How does a binder grip a surface where greasy and aromatic side chains project from loops, mixed in with charged groups? It has to cover the nonpolar parts without stranding polar atoms away from water. That is the problem posed by this site on a TfoX/Sxy family protein from Xanthomonadaceae, and our binder is a nanobody. Every structure here is a model, and every effect on binding is predicted from such models rather than measured.

Target sequence: MSADLIGHLRDLFAPMGTLTARAMFGGHGLYLDGLLVGVFIEDALYLKVDAHTQPDFEAAGCAPYVYGLTDKPLTMSYWSVPEDAMDSPQAMQPWARRAIEAALRKPVKKPAARKPRGRTR

Starting nanobody: QVQLVETGGGLVQPGGSLRLSCTASGFTFSDSIMNWVRQAPGKGLEWLSRIAGRTGRTKYADSVKGRFTISRDNAKNTLYLQMNSLQPDDTAVYFCARELLGGPAPMEESASWGQGTQVTVSS

Folding the sequences together gives this model.
Amino acid sequence: MSADLIGHLRDLFAPMGTLTARAMFGGHGLYLDGLLVGVFIEDALYLKVDAHTQPDFEAAGCAPYVYGLTDKPLTMSYWSVPEDAMDSPQAMQPWARRAIEAALRKPVKKPAARKPRGRTR
Amino acid sequence: QVQLVETGGGLVQPGGSLRLSCTASGFTFSDSIMNWVRQAPGKGLEWLSRIAGRTGRTKYADSVKGRFTISRDNAKNTLYLQMNSLQPDDTAVYFCARELLGGPAPMEESASWGQGTQVTVSS
């Protein structure tokens, strides 16, 4: 992945926050203000998706990243974006917002409340 | 107990070649995705190459594609990196890394690591 491409990704996400990239095996993890919202792996951008947003990605013809280097390929909760999303920050924005929403639905962990049982009872 | 031990580093002239080895123990090597990663002085970690356990499928960073070749010998629990056409910018500590499964995460948090072997490319 070239430095020009990482710079382009930062520009595409700039309206949503500060994008940072951290090296991962096979590519880069993409963090928006510290929140992991996507990955750039195998020369393609994949954004965080959950059950709530997945129908929108499917309707647009996107596909999940498949981690196929294991004996049992793993379908990851990161999906490609439509090709035109890479053209401008405006085109990226609806997809980036969906990724942020999916990432924020994760439980929040706090140091003083390590390992609570939650609210099941 | 997981152990990864890199060997084969050293001093080499520009244009030269080296072959790194990494011997593994404490886990099922043939099931594991293995990686080479390097760290140049004062720089962060740079992922270089990845190889699947069963299929042997490989991937390379653009910076080393065509010059470096990752391979494995599952019978010997050993990972290799053949490095050709070495240049001063390849000077770094080279690490063998066992990738932990569980989705995308920073390399520092998602692998078992060896101690590294120093490669120095200079006249």

Residues are numbered sequentially along each chain, not by an antibody scheme. Each candidate makes a swap in the reference, the best nanobody so far, and is compared with it.

Problem: What does one extra methyl group do in CDR3, with S110T?

Solution: Computed binding goes down. Ser110 only grazes target Phe25, and the threonine candidate cannot be placed reliably, so the contacts offer no explanation.

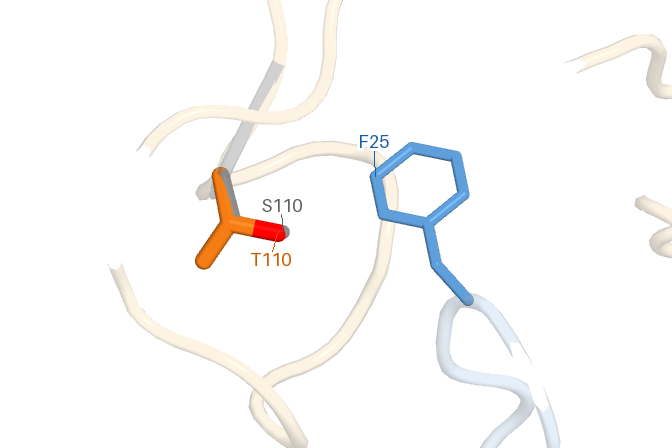
S110T overlaid on the reference pose near target Phe25, with the old side chain gray, the new one orange and the target's residues blue. Each close-up shows one of several predicted models, with close polar atoms joined by dashes; the text goes by what most predictions agree on, which may be fewer bonds.

Problem: Does it matter if P104V trades a CDR3 proline ring for a branched chain?

Solution: The swap is predicted to be tolerated, with no real change, and the reference keeps proline. Both residues rest against target Met24, Val39 and Tyr78, suggesting that either compact hydrocarbon suits this patch.

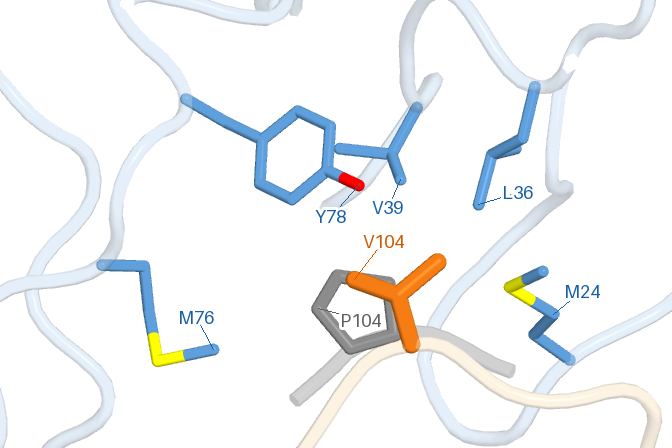
P104V with target Met24, Leu36, Val39, Met76 and Tyr78.

Problem: What follows when R50K exchanges one positive residue for another in CDR2?

Solution: Computed binding goes up sharply, and this candidate becomes the reference. Like arginine, Lys50 lies against target Phe25 and Leu69 and hydrogen-bonds to Tyr67, but it adds a hydrogen bond to the Phe25 backbone. Its smaller tip probably fits there better, outweighing lost contacts that include binder Glu108's salt bridge to target Arg22.

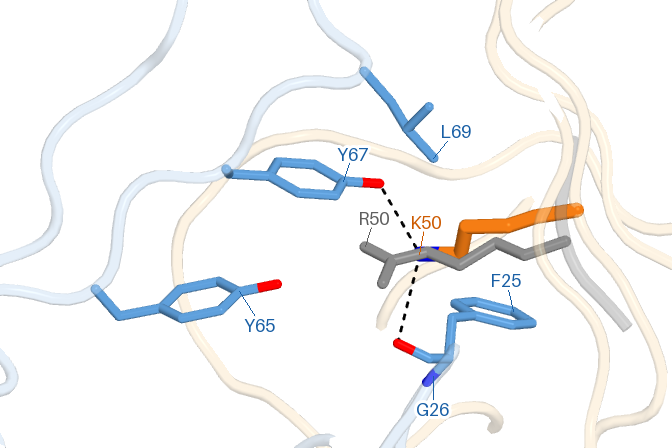
R50K with target Phe25, Gly26, Tyr65, Tyr67 and Leu69.

Problem: How does CDR2 respond to a larger hydrophobic residue, A52I?

Solution: This is predicted to be very damaging. Ala52 nestles against target Leu69, whereas isoleucine finds no stable partner. The binder shifts, its Ile33 and Lys50 leave Leu69, and the bond to the target's Phe25 backbone disappears. Crowding is the likely cause.

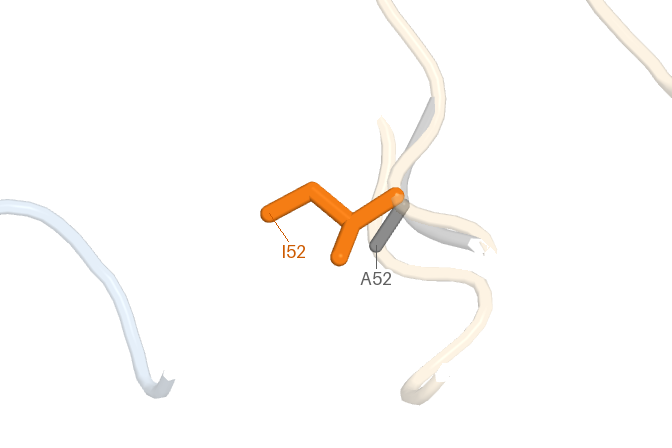
A52I, with the earlier binder overlaid on the new pose.

Problem: What if P104E brings a negative charge into CDR3?

Solution: Computed binding falls steeply. Proline in the current reference touches target Met24, Val39, Met76 and Tyr78, and glutamate keeps only Tyr78. The pose moves, breaking the backbone hydrogen bond between binder Met107 and target Ala23. A carboxylate seems ill suited to this greasy patch.

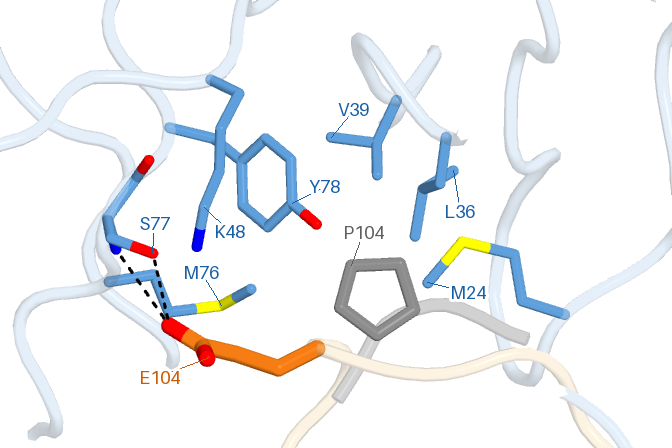
P104E with target Met24, Val39, Lys48, Met76 and Tyr78.

Problem: E99D keeps a CDR3 charge on a shorter side chain. What would you expect?

Solution: It is predicted to diminish binding greatly. Glu99 lies against target Phe25 and hydrogen-bonds to Tyr67. Aspartate may be too short to do both, though this candidate yields no dependable pose to check.

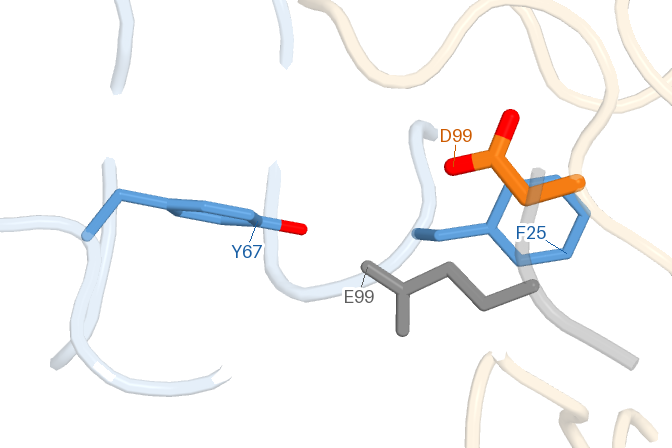
E99D with target Phe25 and Tyr67.

Problem: What comes of adding a hydroxyl to CDR3 through A105S?

Solution: The swap is predicted to be damaging. Both residues merely brush the target around Met24, but neighbouring binder Pro104 leaves target Val39 and Tyr78 for Ile41, Tyr65 and Tyr67. The cost may lie in that rearrangement.

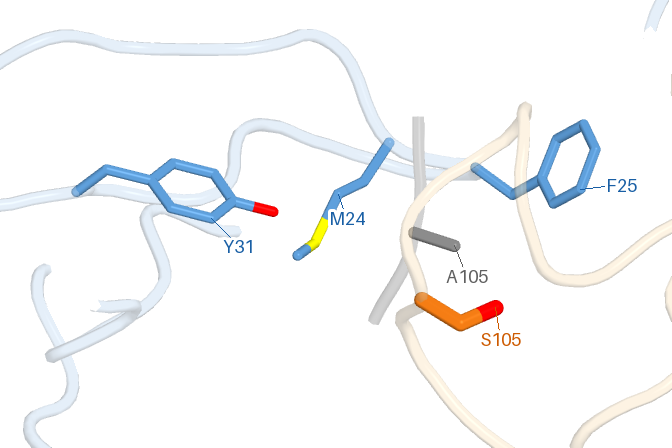
A105S with target Met24, Phe25 and Tyr31.

Problem: Back at binder position 110, how does the aromatic swap S110Y fare?

Solution: Computed binding drops a long way. Tyrosine, like serine, scarcely reaches target Phe25, and the pose shifts so that binder Pro104 loses target Tyr78 and binder Pro106 loses target Arg22. Taken with threonine, this suggests little room for anything larger than serine.

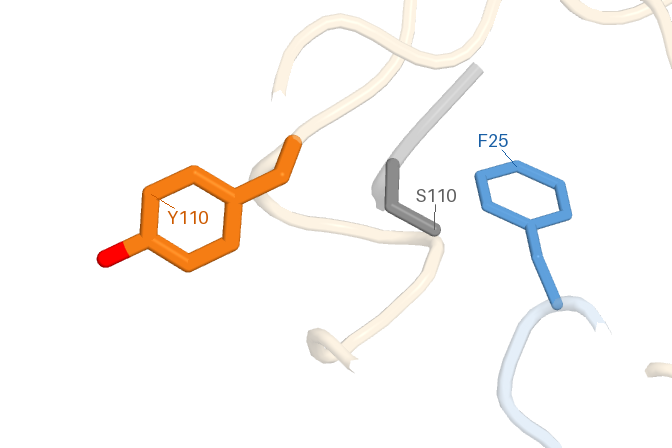
S110Y beside target Phe25.

Problem: Suppose K50F replaces the CDR2 amine with a phenyl ring. What then?

Solution: A large loss of binding is predicted. The phenylalanine side chain cannot make lysine's hydrogen bonds to target Tyr67 and the Phe25 backbone. That is a plausible reason, but no trustworthy pose emerges.

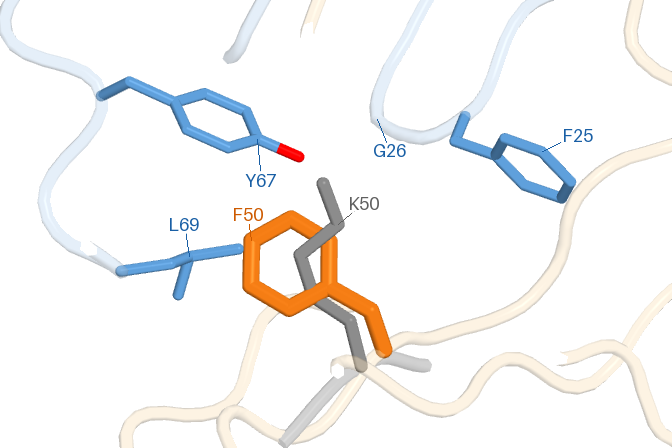
K50F with target Phe25, Gly26, Tyr67 and Leu69.

Problem: What happens when L101G removes a CDR3 side chain?

Solution: Computed binding goes down. Leu101's contact with target Thr70 vanishes, as does binder Ile33's with target Leu69. A new backbone hydrogen bond between binder Arg54 and target Asp71 apparently does not compensate.

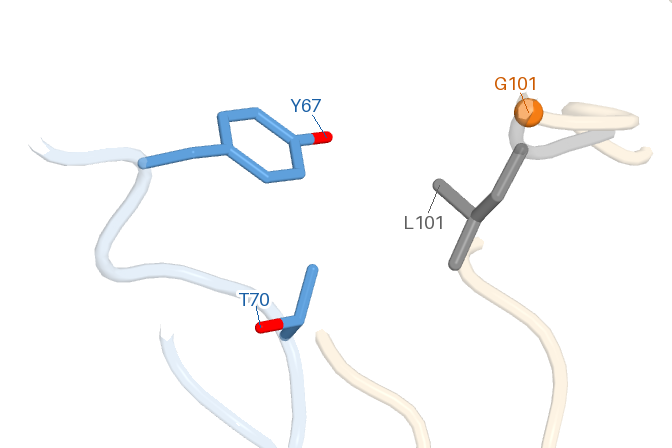
L101G with target Tyr67 and Thr70.

Problem: And a rigid residue at the same place, L101P?

Solution: This is predicted to be severely damaging. Proline also gives up target Thr70. Since glycine loses that contact at less cost, proline's backbone constraint may add a penalty of its own.

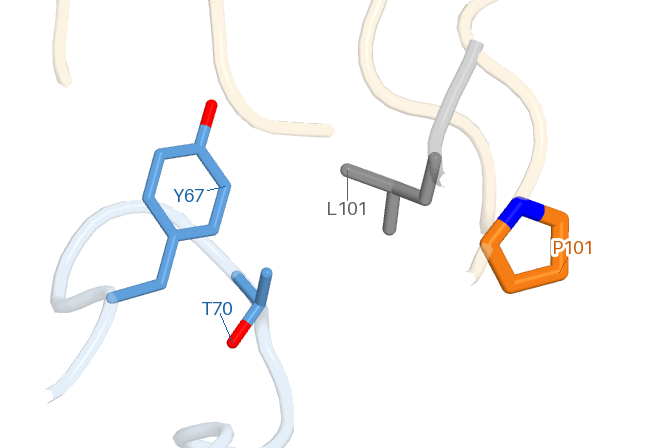
L101P with target Tyr67 and Thr70.

Problem: What does a flat ring do in CDR2, with A52Y?

Solution: Modelled binding declines sharply. Tyrosine meets target Gly68 in place of Leu69, the binder moves, and its Lys50 loses the hydrogen bonds to target Phe25 and Tyr67. As with isoleucine, bulk here seems to dislodge the neighbours.

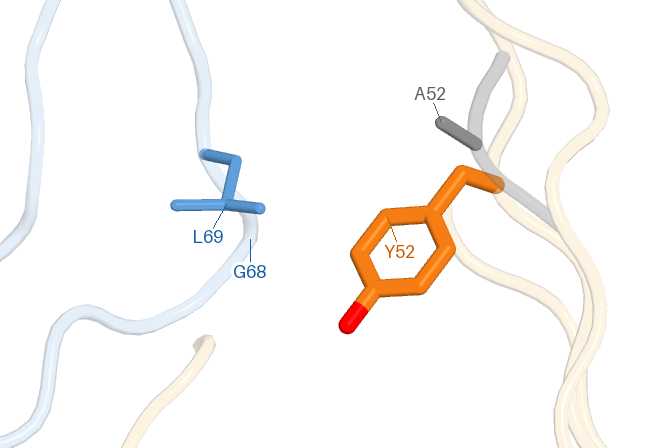
A52Y with target Gly68 and Leu69.

Problem: How does tyrosine do in CDR3, as L100Y?

Solution: It is predicted to be advantageous, and the reference now carries Tyr100 alongside Lys50. Leucine has no lasting contact with the target, while tyrosine reaches target Ala113. The longer side chain may modestly extend the interface.

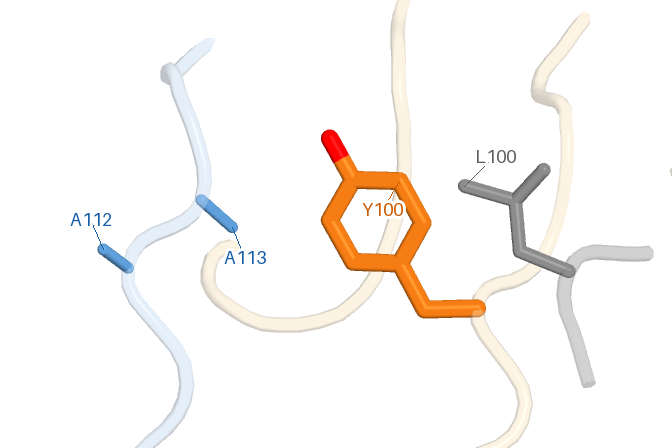
L100Y with target Ala112 and Ala113.

Problem: With Tyr100 in place, what does restoring arginine through K50R do?

Solution: Computed binding goes down steeply. Arginine still touches target Phe25 and Leu69 and hydrogen-bonds to Tyr67, but the bond to the Phe25 backbone is gone. This supports the inference that lysine's geometry matters beyond its charge.

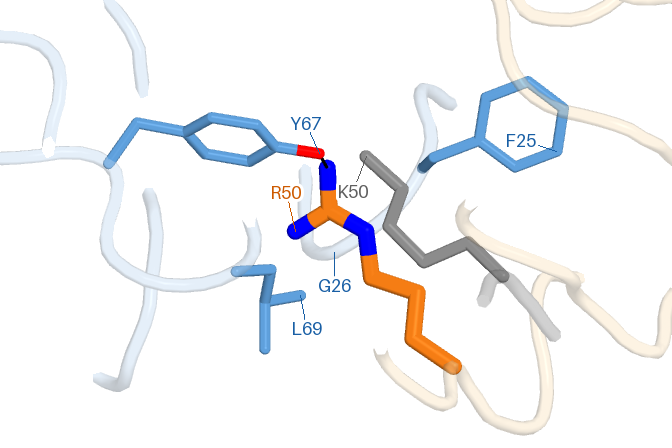
K50R with target Phe25, Gly26, Tyr67 and Leu69.

Problem: What is the effect of reversing a CDR3 charge with E99R?

Solution: The swap is predicted to diminish binding heavily, and the complex cannot be modelled with confidence. Glu99's fit against target Phe25 and Tyr67 may depend on both length and charge, since neither aspartate nor arginine stands in for it.

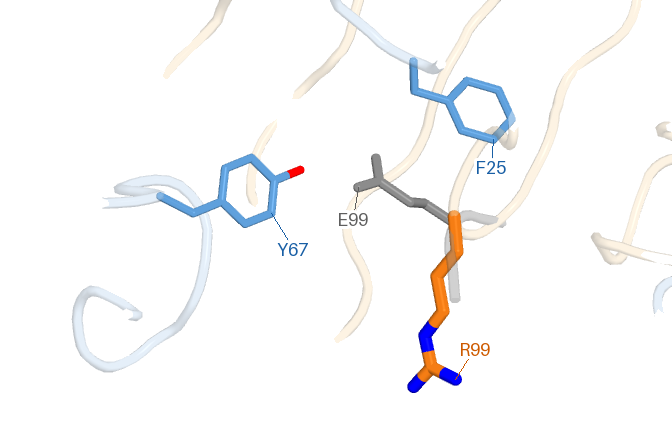
E99R overlaid on the reference pose, with target Phe25 and Tyr67.

Problem: Turning to CDR1, what do you make of N35W?

Solution: Predicted binding suffers greatly. Asn35 is among the binder residues surrounding target Phe25, and tryptophan may take up the space that ring needs. Without a reliable pose, this remains conjecture.

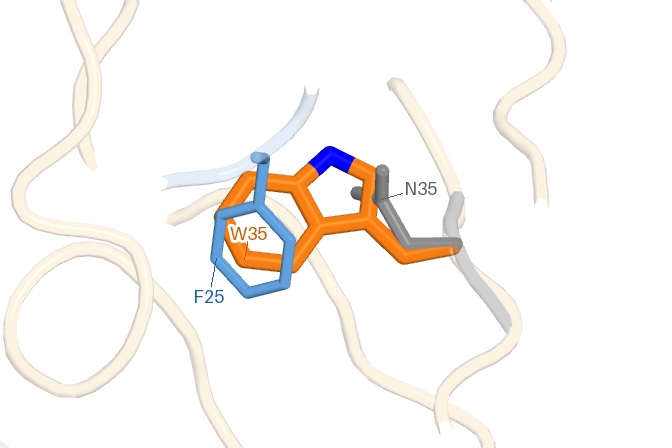
N35W overlaid on the reference pose, with target Phe25.

Problem: What if G103E gives a CDR3 glycine an acidic side chain?

Solution: This is predicted to boost binding, and the candidate becomes the reference. Glycine has no consistent partner, whereas Glu103 forms salt bridges with target Lys48 and Lys106 and a hydrogen bond to Tyr78. Binder Arg57 also gains a hydrogen bond to the target's Gly68 backbone. Glutamate probably helps here, unlike at binder position 104, because it meets opposite charges without giving up a nonpolar anchor.

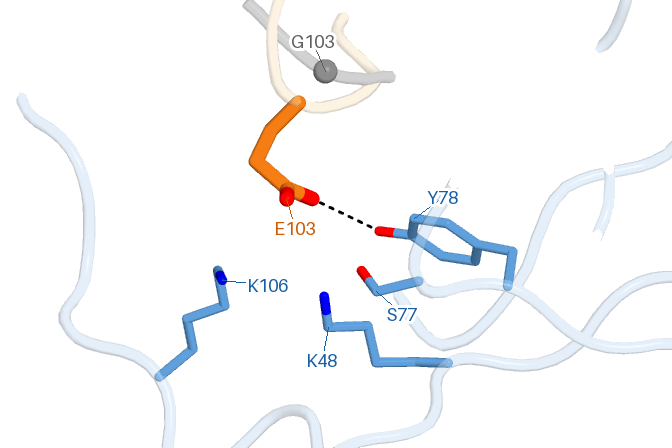
G103E with target Lys48, Ser77, Tyr78 and Lys106.

The best design overall combines R50K, L100Y and G103E. It has a confidently modelled interface and is predicted to bind far better than the starting nanobody.

Final nanobody: QVQLVETGGGLVQPGGSLRLSCTASGFTFSDSIMNWVRQAPGKGLEWLSKIAGRTGRTKYADSVKGRFTISRDNAKNTLYLQMNSLQPDDTAVYFCAREYLGEPAPMEESASWGQGTQVTVSS

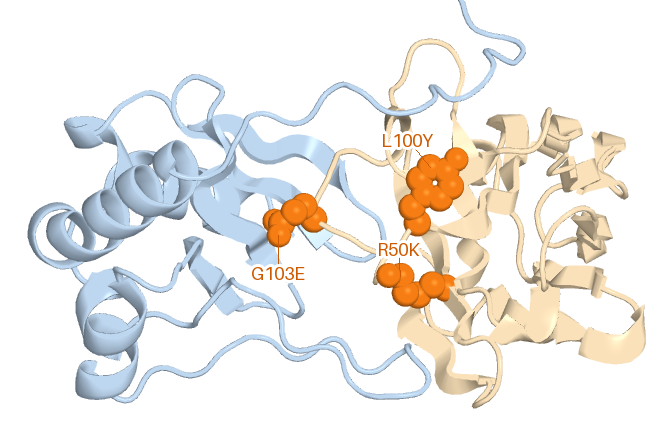
The whole final complex, with the target pale blue, the binder pale orange and the side chains changed by R50K, L100Y and G103E as orange spheres.

So what does this target want? The predictions favor a binder that encloses target Phe25, here using Asn35, Val37, Trp47, Ala97, Met107, Ala111 and Trp113. At that pocket they favor lysine at binder position 50 and glutamate at 99, both hydrogen-bonding to target Tyr67, with lysine also reaching the Phe25 backbone.

Around this core, they favor a small binder residue at 52 against target Leu69, leucine at 101 against target Thr70, and a compact nonpolar residue at 104 on the target's Met24, Val39 and Tyr78 patch. Glutamate at binder position 103 suits the nearby target lysines. Tyrosine is preferred to leucine at 100, although its contact does not persist in the final model.

The predictions argue against added bulk at binder positions 35, 52 and 110, an acid at 104, serine at 105, and glycine or proline at 101. Even swaps that preserve charge at 50 and 99 are predicted to be costly, so the favored design matches reach and shape as well as charge.